Client: The target is a DUF5069 domain-containing protein: MDENLEKVKLLASDLRDSKEFPRSPRQTLADYVLAARAVDKCRAVLIGWEGEYHSNCPLDQRWLKFAEIDYDDFRSFVATGATDDEIAEWIGDHAKKRPRAEIIAWNNKERDLHLSDLPLELQEYMEDYIQQFIPRNRVVHHWFDVYDLEEERI

The starting minibinder is: MMSFSSLFRSLVRFVELLERKNGNKKFSEEEVLEAIKRFYEYLGGDFPKEAKEMAKEVFKELKRSS

Consultant: Every structure and binding effect here is predicted computationally rather than measured.

Client: The first candidate is p.Leu43Ala. In binder helix 2, Leu43 rests against target Pro58, Leu122 and Trp143, and its backbone hydrogen-bonds to Arg62.

Consultant: Computed binding goes down. Ala43 keeps target Pro58 and Arg62 but loses Leu122 and Trp143, probably because a methyl group covers less of this hydrophobic patch.

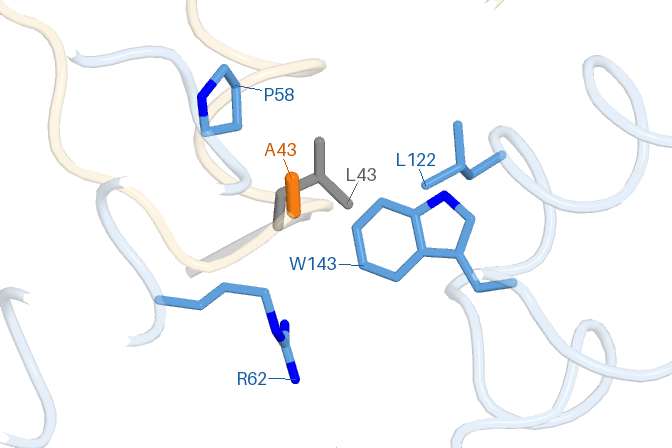
The p.Leu43Ala edit, with the old side chain gray, the new one orange, and target Pro58, Arg62, Leu122 and Trp143 blue. Throughout, dashed lines are the polar contacts of just the one model drawn; the text counts only contacts that most of the models share.

Client: What about p.Ser3Arg? Ser3, in the binder's opening loop, hydrogen-bonds to target Glu150.

Consultant: Predicted binding holds steady, so serine stays. Arg3 reaches target Ser18, Phe21 and Glu150, apparently without net benefit.

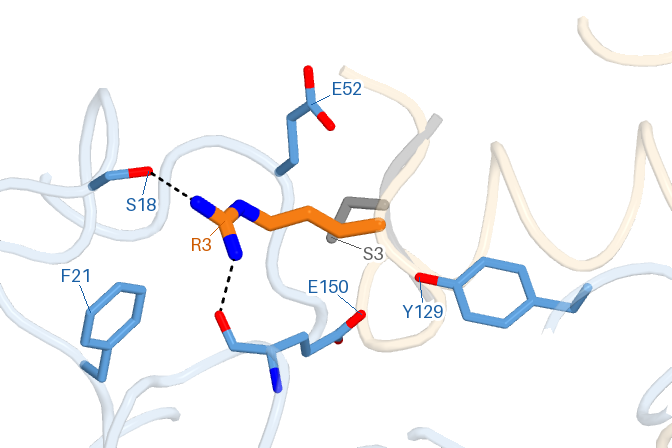
The p.Ser3Arg edit near target Ser18, Phe21 and Glu150.

Client: And p.Phe4Ser? Binder Phe4 nestles among target Tyr125, Met126, Tyr129, Trp143, Val146 and Tyr147, its backbone bonded to Glu150.

Consultant: That is expected to hurt. Ser4 only grazes target Ser18, Glu52 and Glu150. A small polar group presumably cannot fill the hydrophobic pocket.

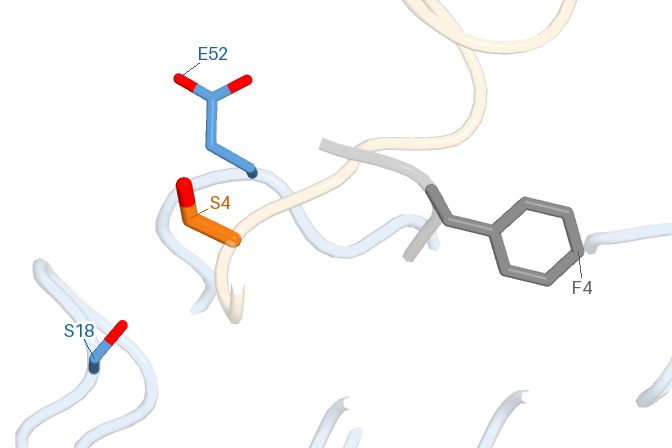
The p.Phe4Ser edit near target Ser18 and Glu52, with the old binder overlaid on the new pose.

Client: How does p.Ser3Leu fare, replacing the serine bonded to target Glu150?

Consultant: Computed binding is about the same. Leu3 lies against target Tyr129 and Phe133 and bonds to Glu150 through its backbone, so this position seems tolerant.

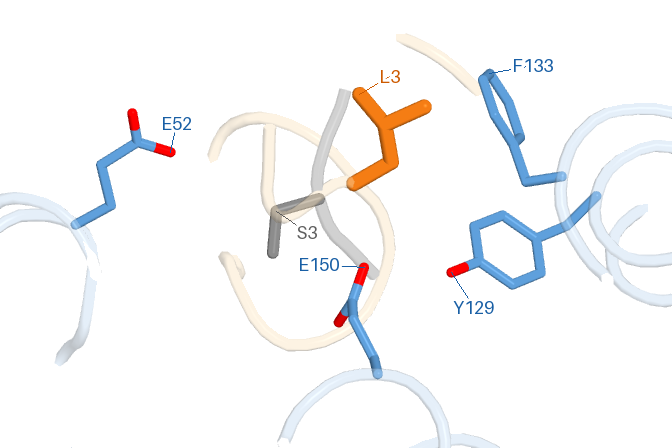
The p.Ser3Leu edit beside target Tyr129, Phe133 and Glu150.

Client: Next is p.Phe4Ile/p.Leu17Gly. Binder Phe4 fills that pocket, while Leu17, in helix 1, touches target Glu124 and Tyr125.

Consultant: This is expected to be a weaker binder. Ile4 misses target Trp143 and Tyr147, Gly17 makes no lasting contact, and neighboring salt bridges disappear. Poorer pocket filling or a helix loosened by glycine could be responsible.

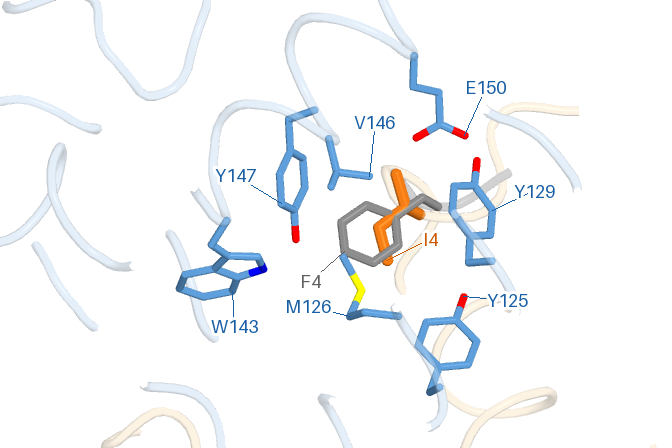
The p.Phe4Ile edit among target Tyr125, Met126, Tyr129, Trp143 and Tyr147.

Client: What of p.Ser5Val/p.Gly45Ser? Binder Ser5 touches target Tyr53 and hydrogen-bonds to Glu150 and Glu151. Gly45, in the loop after binder helix 2, skims target Gln61 and Lys65.

Consultant: The pair is expected to hurt. The binder cannot be placed reliably, so contacts do not reveal which edit matters.

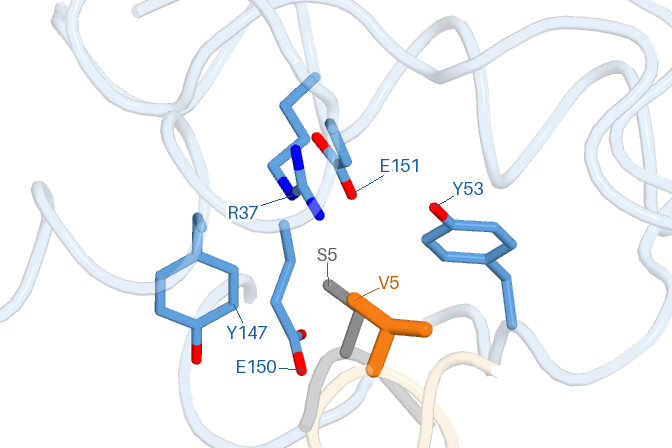
The p.Ser5Val edit near target Tyr53, Glu150 and Glu151.

Client: And p.Gly45Tyr alone, at that glycine skimming target Gln61 and Lys65?

Consultant: Computed binding goes down sharply, with no dependable binding arrangement. Both candidates replacing Gly45 lose ground, suggesting the loop needs glycine's size or flexibility.

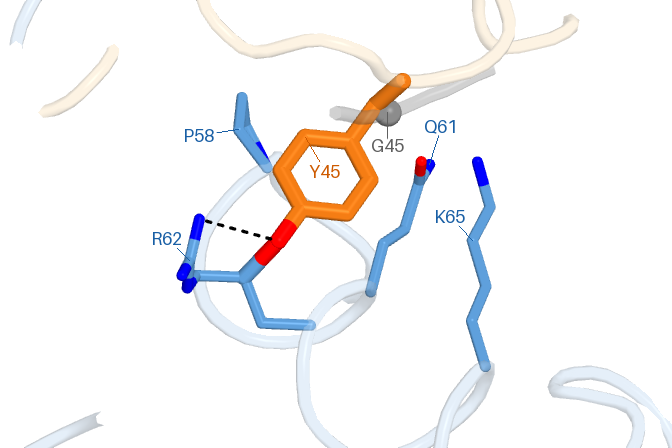
The p.Gly45Tyr edit near target Gln61, Arg62 and Lys65.

Client: Consider p.Arg13Val. In binder helix 1, Arg13 lies along target Tyr125, Tyr129 and Phe133 and hydrogen-bonds to Gln132.

Consultant: It is expected to hurt, and the new contacts are uncertain. Valine may be too short for those rings, and its branching near the backbone suits helices poorly.

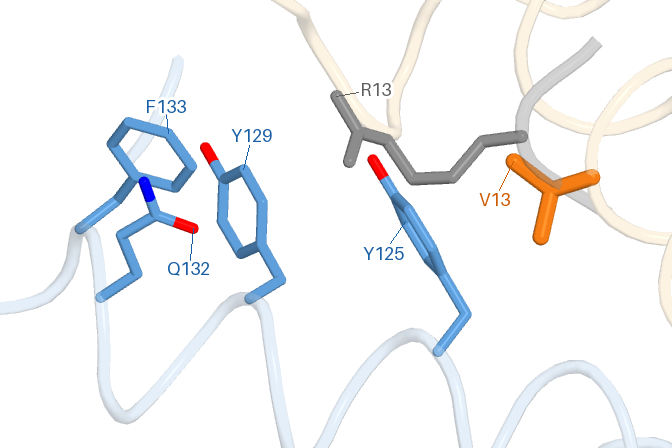
The p.Arg13Val edit with target Tyr125, Tyr129, Gln132 and Phe133.

Client: What happens with p.Arg20Pro/p.Gly44Tyr? Binder Arg20, in helix 1, forms a salt bridge with target Asp128. The binder's loop backbone at Gly44 bonds to target Lys65.

Consultant: A much weaker binder is expected. No trustworthy placement emerges. Proline could break the helix, or tyrosine could crowd the loop.

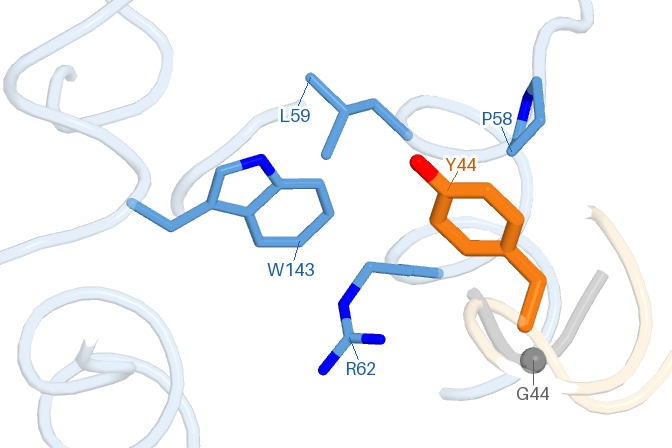
The p.Gly44Tyr edit near target Pro58, Leu59, Arg62 and Trp143.

Client: Then p.Arg20Tyr/p.Tyr42Phe/p.Asp46Leu? Binder Arg20 pairs with target Asp128. Binder Tyr42, in helix 2, touches target Pro119 and Leu122 and hydrogen-bonds to Glu121. Binder loop residue Asp46 engages target Gln61 and Lys65.

Consultant: Together they are expected to hurt badly, leaving the binder's position unresolved. Removing two charges and a hydroxyl probably sacrifices polar pairing, though no edit can be singled out.

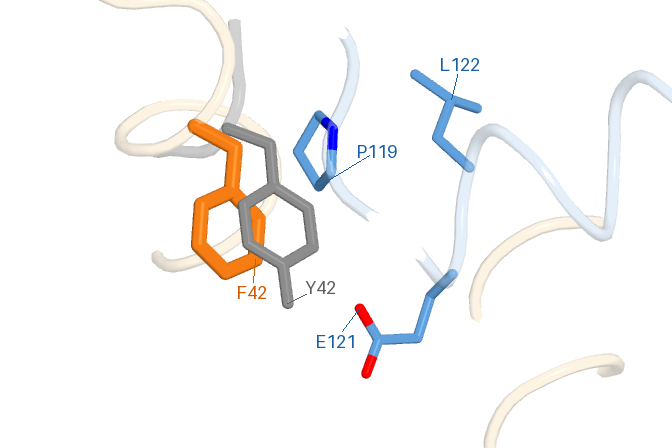
The p.Tyr42Phe edit beside target Pro119, Glu121 and Leu122.

Client: How about p.Leu17Phe, at the leucine touching target Glu124 and Tyr125?

Consultant: Computed binding goes up substantially, and this replaces the starting design as the running best. Phe17 touches the same residues, so new partners do not explain the gain. Its ring may cover target Tyr125 better.

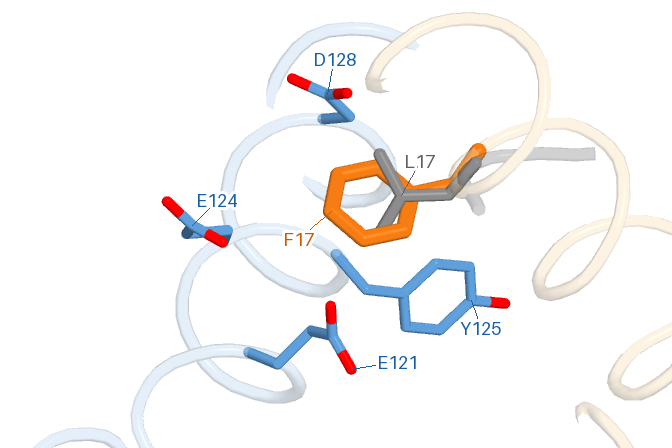
The p.Leu17Phe edit with target Glu121, Glu124, Tyr125 and Asp128.

Client: On that background comes p.Phe4Met/p.Leu43Ala/p.Lys63Ala. Binder Phe4 occupies the pocket, and Leu43 now touches target Pro58, Arg62 and Trp143. Lys63, in binder helix 3, has no regular partner.

Consultant: The combination is expected to help and becomes the running best. Flexible, hydrophobic Met4 retains target Met126, Tyr129, Val146 and Tyr147, though not Trp143. Binder Ala43 keeps leucine's partners here, perhaps explaining why an edit unfavorable earlier is accommodated. Ala63 stays off the interface. Credit cannot be divided among the three.

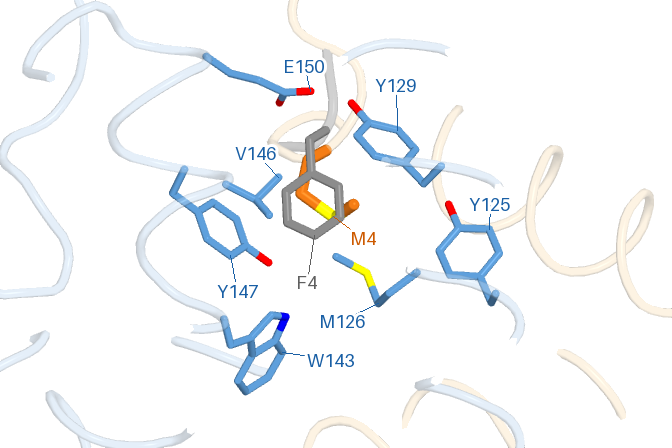
The p.Phe4Met edit among target Met126, Tyr129, Trp143, Val146 and Tyr147.

Client: What about p.Tyr42Lys/p.Asp46Asn? Binder Tyr42 still meets target Pro119, Glu121 and Leu122, and binder Asp46 holds target Gln61 and Lys65.

Consultant: Computed binding drops steeply. Lys42 keeps those neighbors but loses the hydrogen bond to target Glu121, while neutral Asn46 gives up the salt bridge to target Lys65. Either loss could matter.

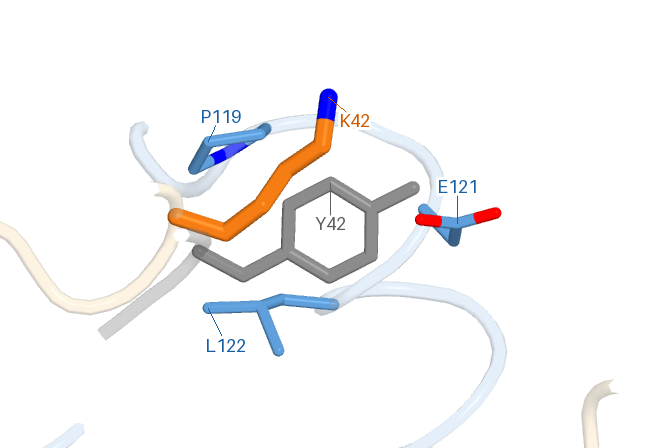
The p.Tyr42Lys edit beside target Pro119, Glu121 and Leu122.

Client: And p.Met2Pro/p.Ser3Arg? In the binder's opening loop, Met2 now touches target Phe21, Glu150 and Glu151, while Ser3 hydrogen-bonds to target Tyr129.

Consultant: This is expected to be a stronger binder, and both edits carry forward. Pro2 adds target Tyr53, while Arg3 lies against target Tyr129 and Phe133, its backbone bonded to Glu150. Proline may steady the loop. Arginine alone was neutral, but on a different background, so either could contribute.

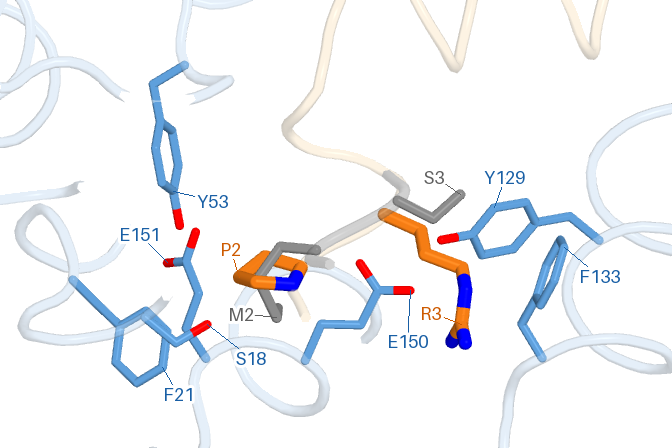
The p.Met2Pro/p.Ser3Arg edits near target Phe21, Tyr53, Tyr129, Phe133 and Glu150.

Client: Next comes p.Leu7Gln/p.Phe39Tyr. Leu7, in binder helix 1, contacts target His54 and Pro58. Phe39, in binder helix 2, brushes target Pro58 and Leu122.

Consultant: These are expected to hurt. Gln7 trades target Pro58 for Cys57, Tyr39 settles against target Leu122, and the opening loop's contacts shift. Polar glutamine may suit the proline surface less well, but its effect is not isolated.

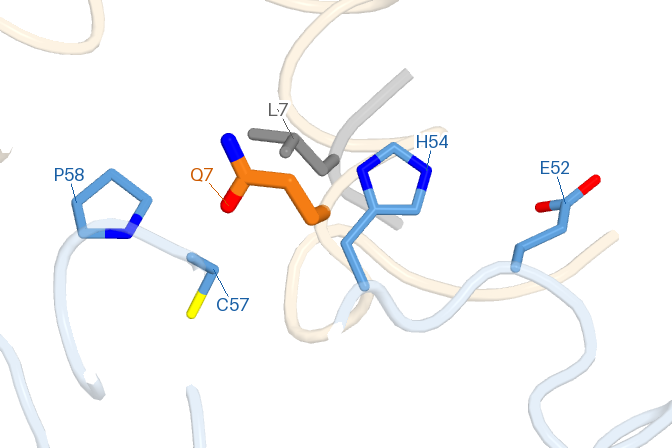
The p.Leu7Gln edit near target His54, Cys57 and Pro58.

Client: How does p.Ser5Gly/p.Arg9Ala/p.Pro48Thr compare? Binder Ser5 bonds to target Arg37 and Glu151 and touches Tyr53. Arg9, in binder helix 1, pairs with target Glu52. Binder loop residue Pro48 lacks a stable contact.

Consultant: Computed binding hardly moves, so the running best stands. Gly5 and Thr48 make only glancing contacts, and Ala9 loses the salt bridge. Water may compensate for the lost polar bonds.

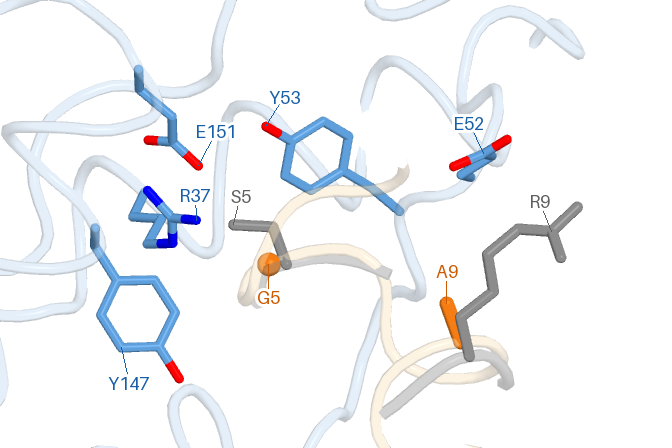
The p.Ser5Gly/p.Arg9Ala edits near target Arg37, Glu52, Tyr53 and Glu151.

Client: And p.Ser10Val/p.Arg13Leu/p.Asn24Gly? In binder helix 1, Ser10 grazes target Tyr125, and Arg13 spans target Tyr125, Tyr129 and Phe133. Binder loop residue Asn24 has no consistent partner.

Consultant: Little change is expected, and none is kept. Val10 and Gly24 add no contacts, while Leu13 reaches the same rings. Given valine's result at position 13, nonpolar reach may matter more there than charge.

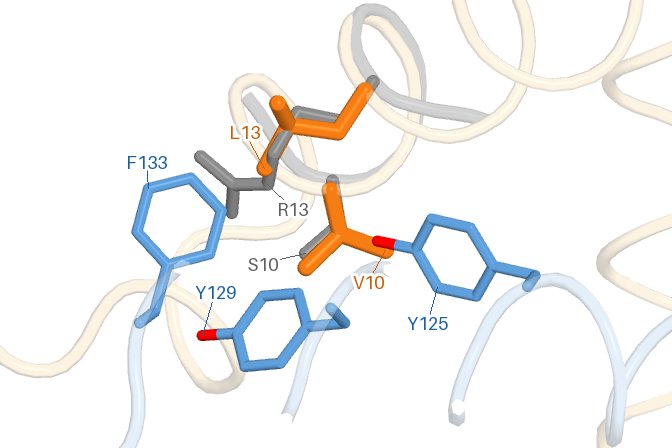
The p.Ser10Val/p.Arg13Leu edits beside target Tyr125, Tyr129 and Phe133.

Client: What about p.Lys60Arg? Lys60, in binder helix 3, makes no sustained target contact.

Consultant: Computed binding stays level, so lysine remains. Arg60 also sits off the interface with the same charge, which probably explains it.

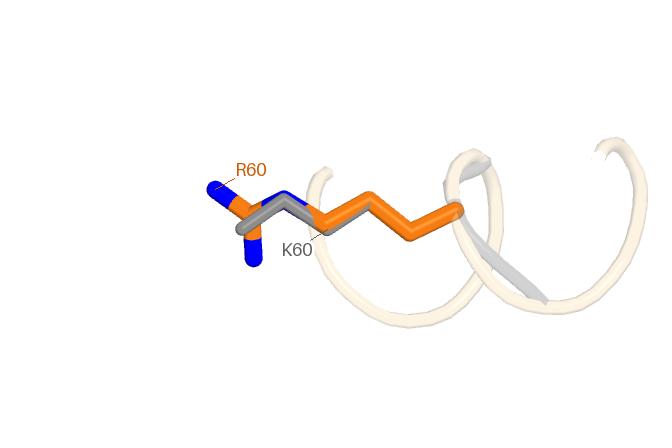
The p.Lys60Arg edit, with no target residue close enough to draw.

Client: Which design is best overall, and what does this target want?

Consultant: The best carries p.Met2Pro/p.Ser3Arg/p.Phe4Met/p.Leu17Phe/p.Leu43Ala/p.Lys63Ala and is expected to be a far stronger binder than the start: MPRMSSLFRSLVRFVEFLERKNGNKKFSEEEVLEAIKRFYEYAGGDFPKEAKEMAKEVFKELARSS

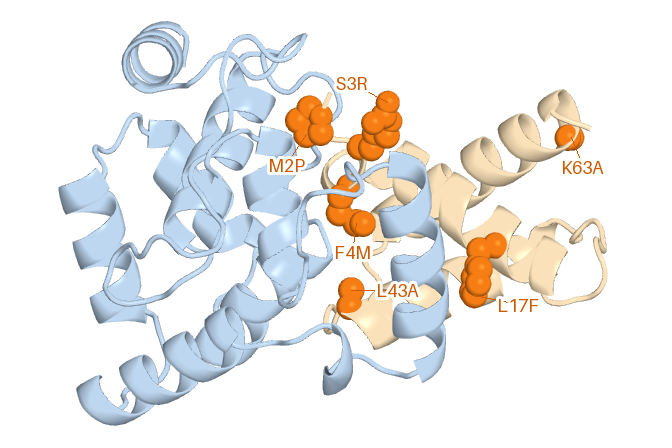
The whole final complex, with the target pale blue, the binder pale orange and side chains differing from the start as orange spheres.

Consultant: The predictions favor hydrophobic coverage bordered by polar pairing. The clearest preference is phenylalanine at binder position 17, against target Glu124 and Tyr125. Position 4 suits methionine or phenylalanine in the pocket, and position 13 suits arginine or leucine across the target's aromatic rings. Binder Pro2 with Arg3 is favored, while Ala43 depends on context.

Combined edits also suggest keeping binder Leu7 against target Pro58, Tyr42 bonded to target Glu121, and Asp46 paired with target Lys65. The predictions discourage a small polar residue at position 4, valine at 13 and bulk at Gly45, and less certainly bulk at Gly44 or helix breakers within helix 1.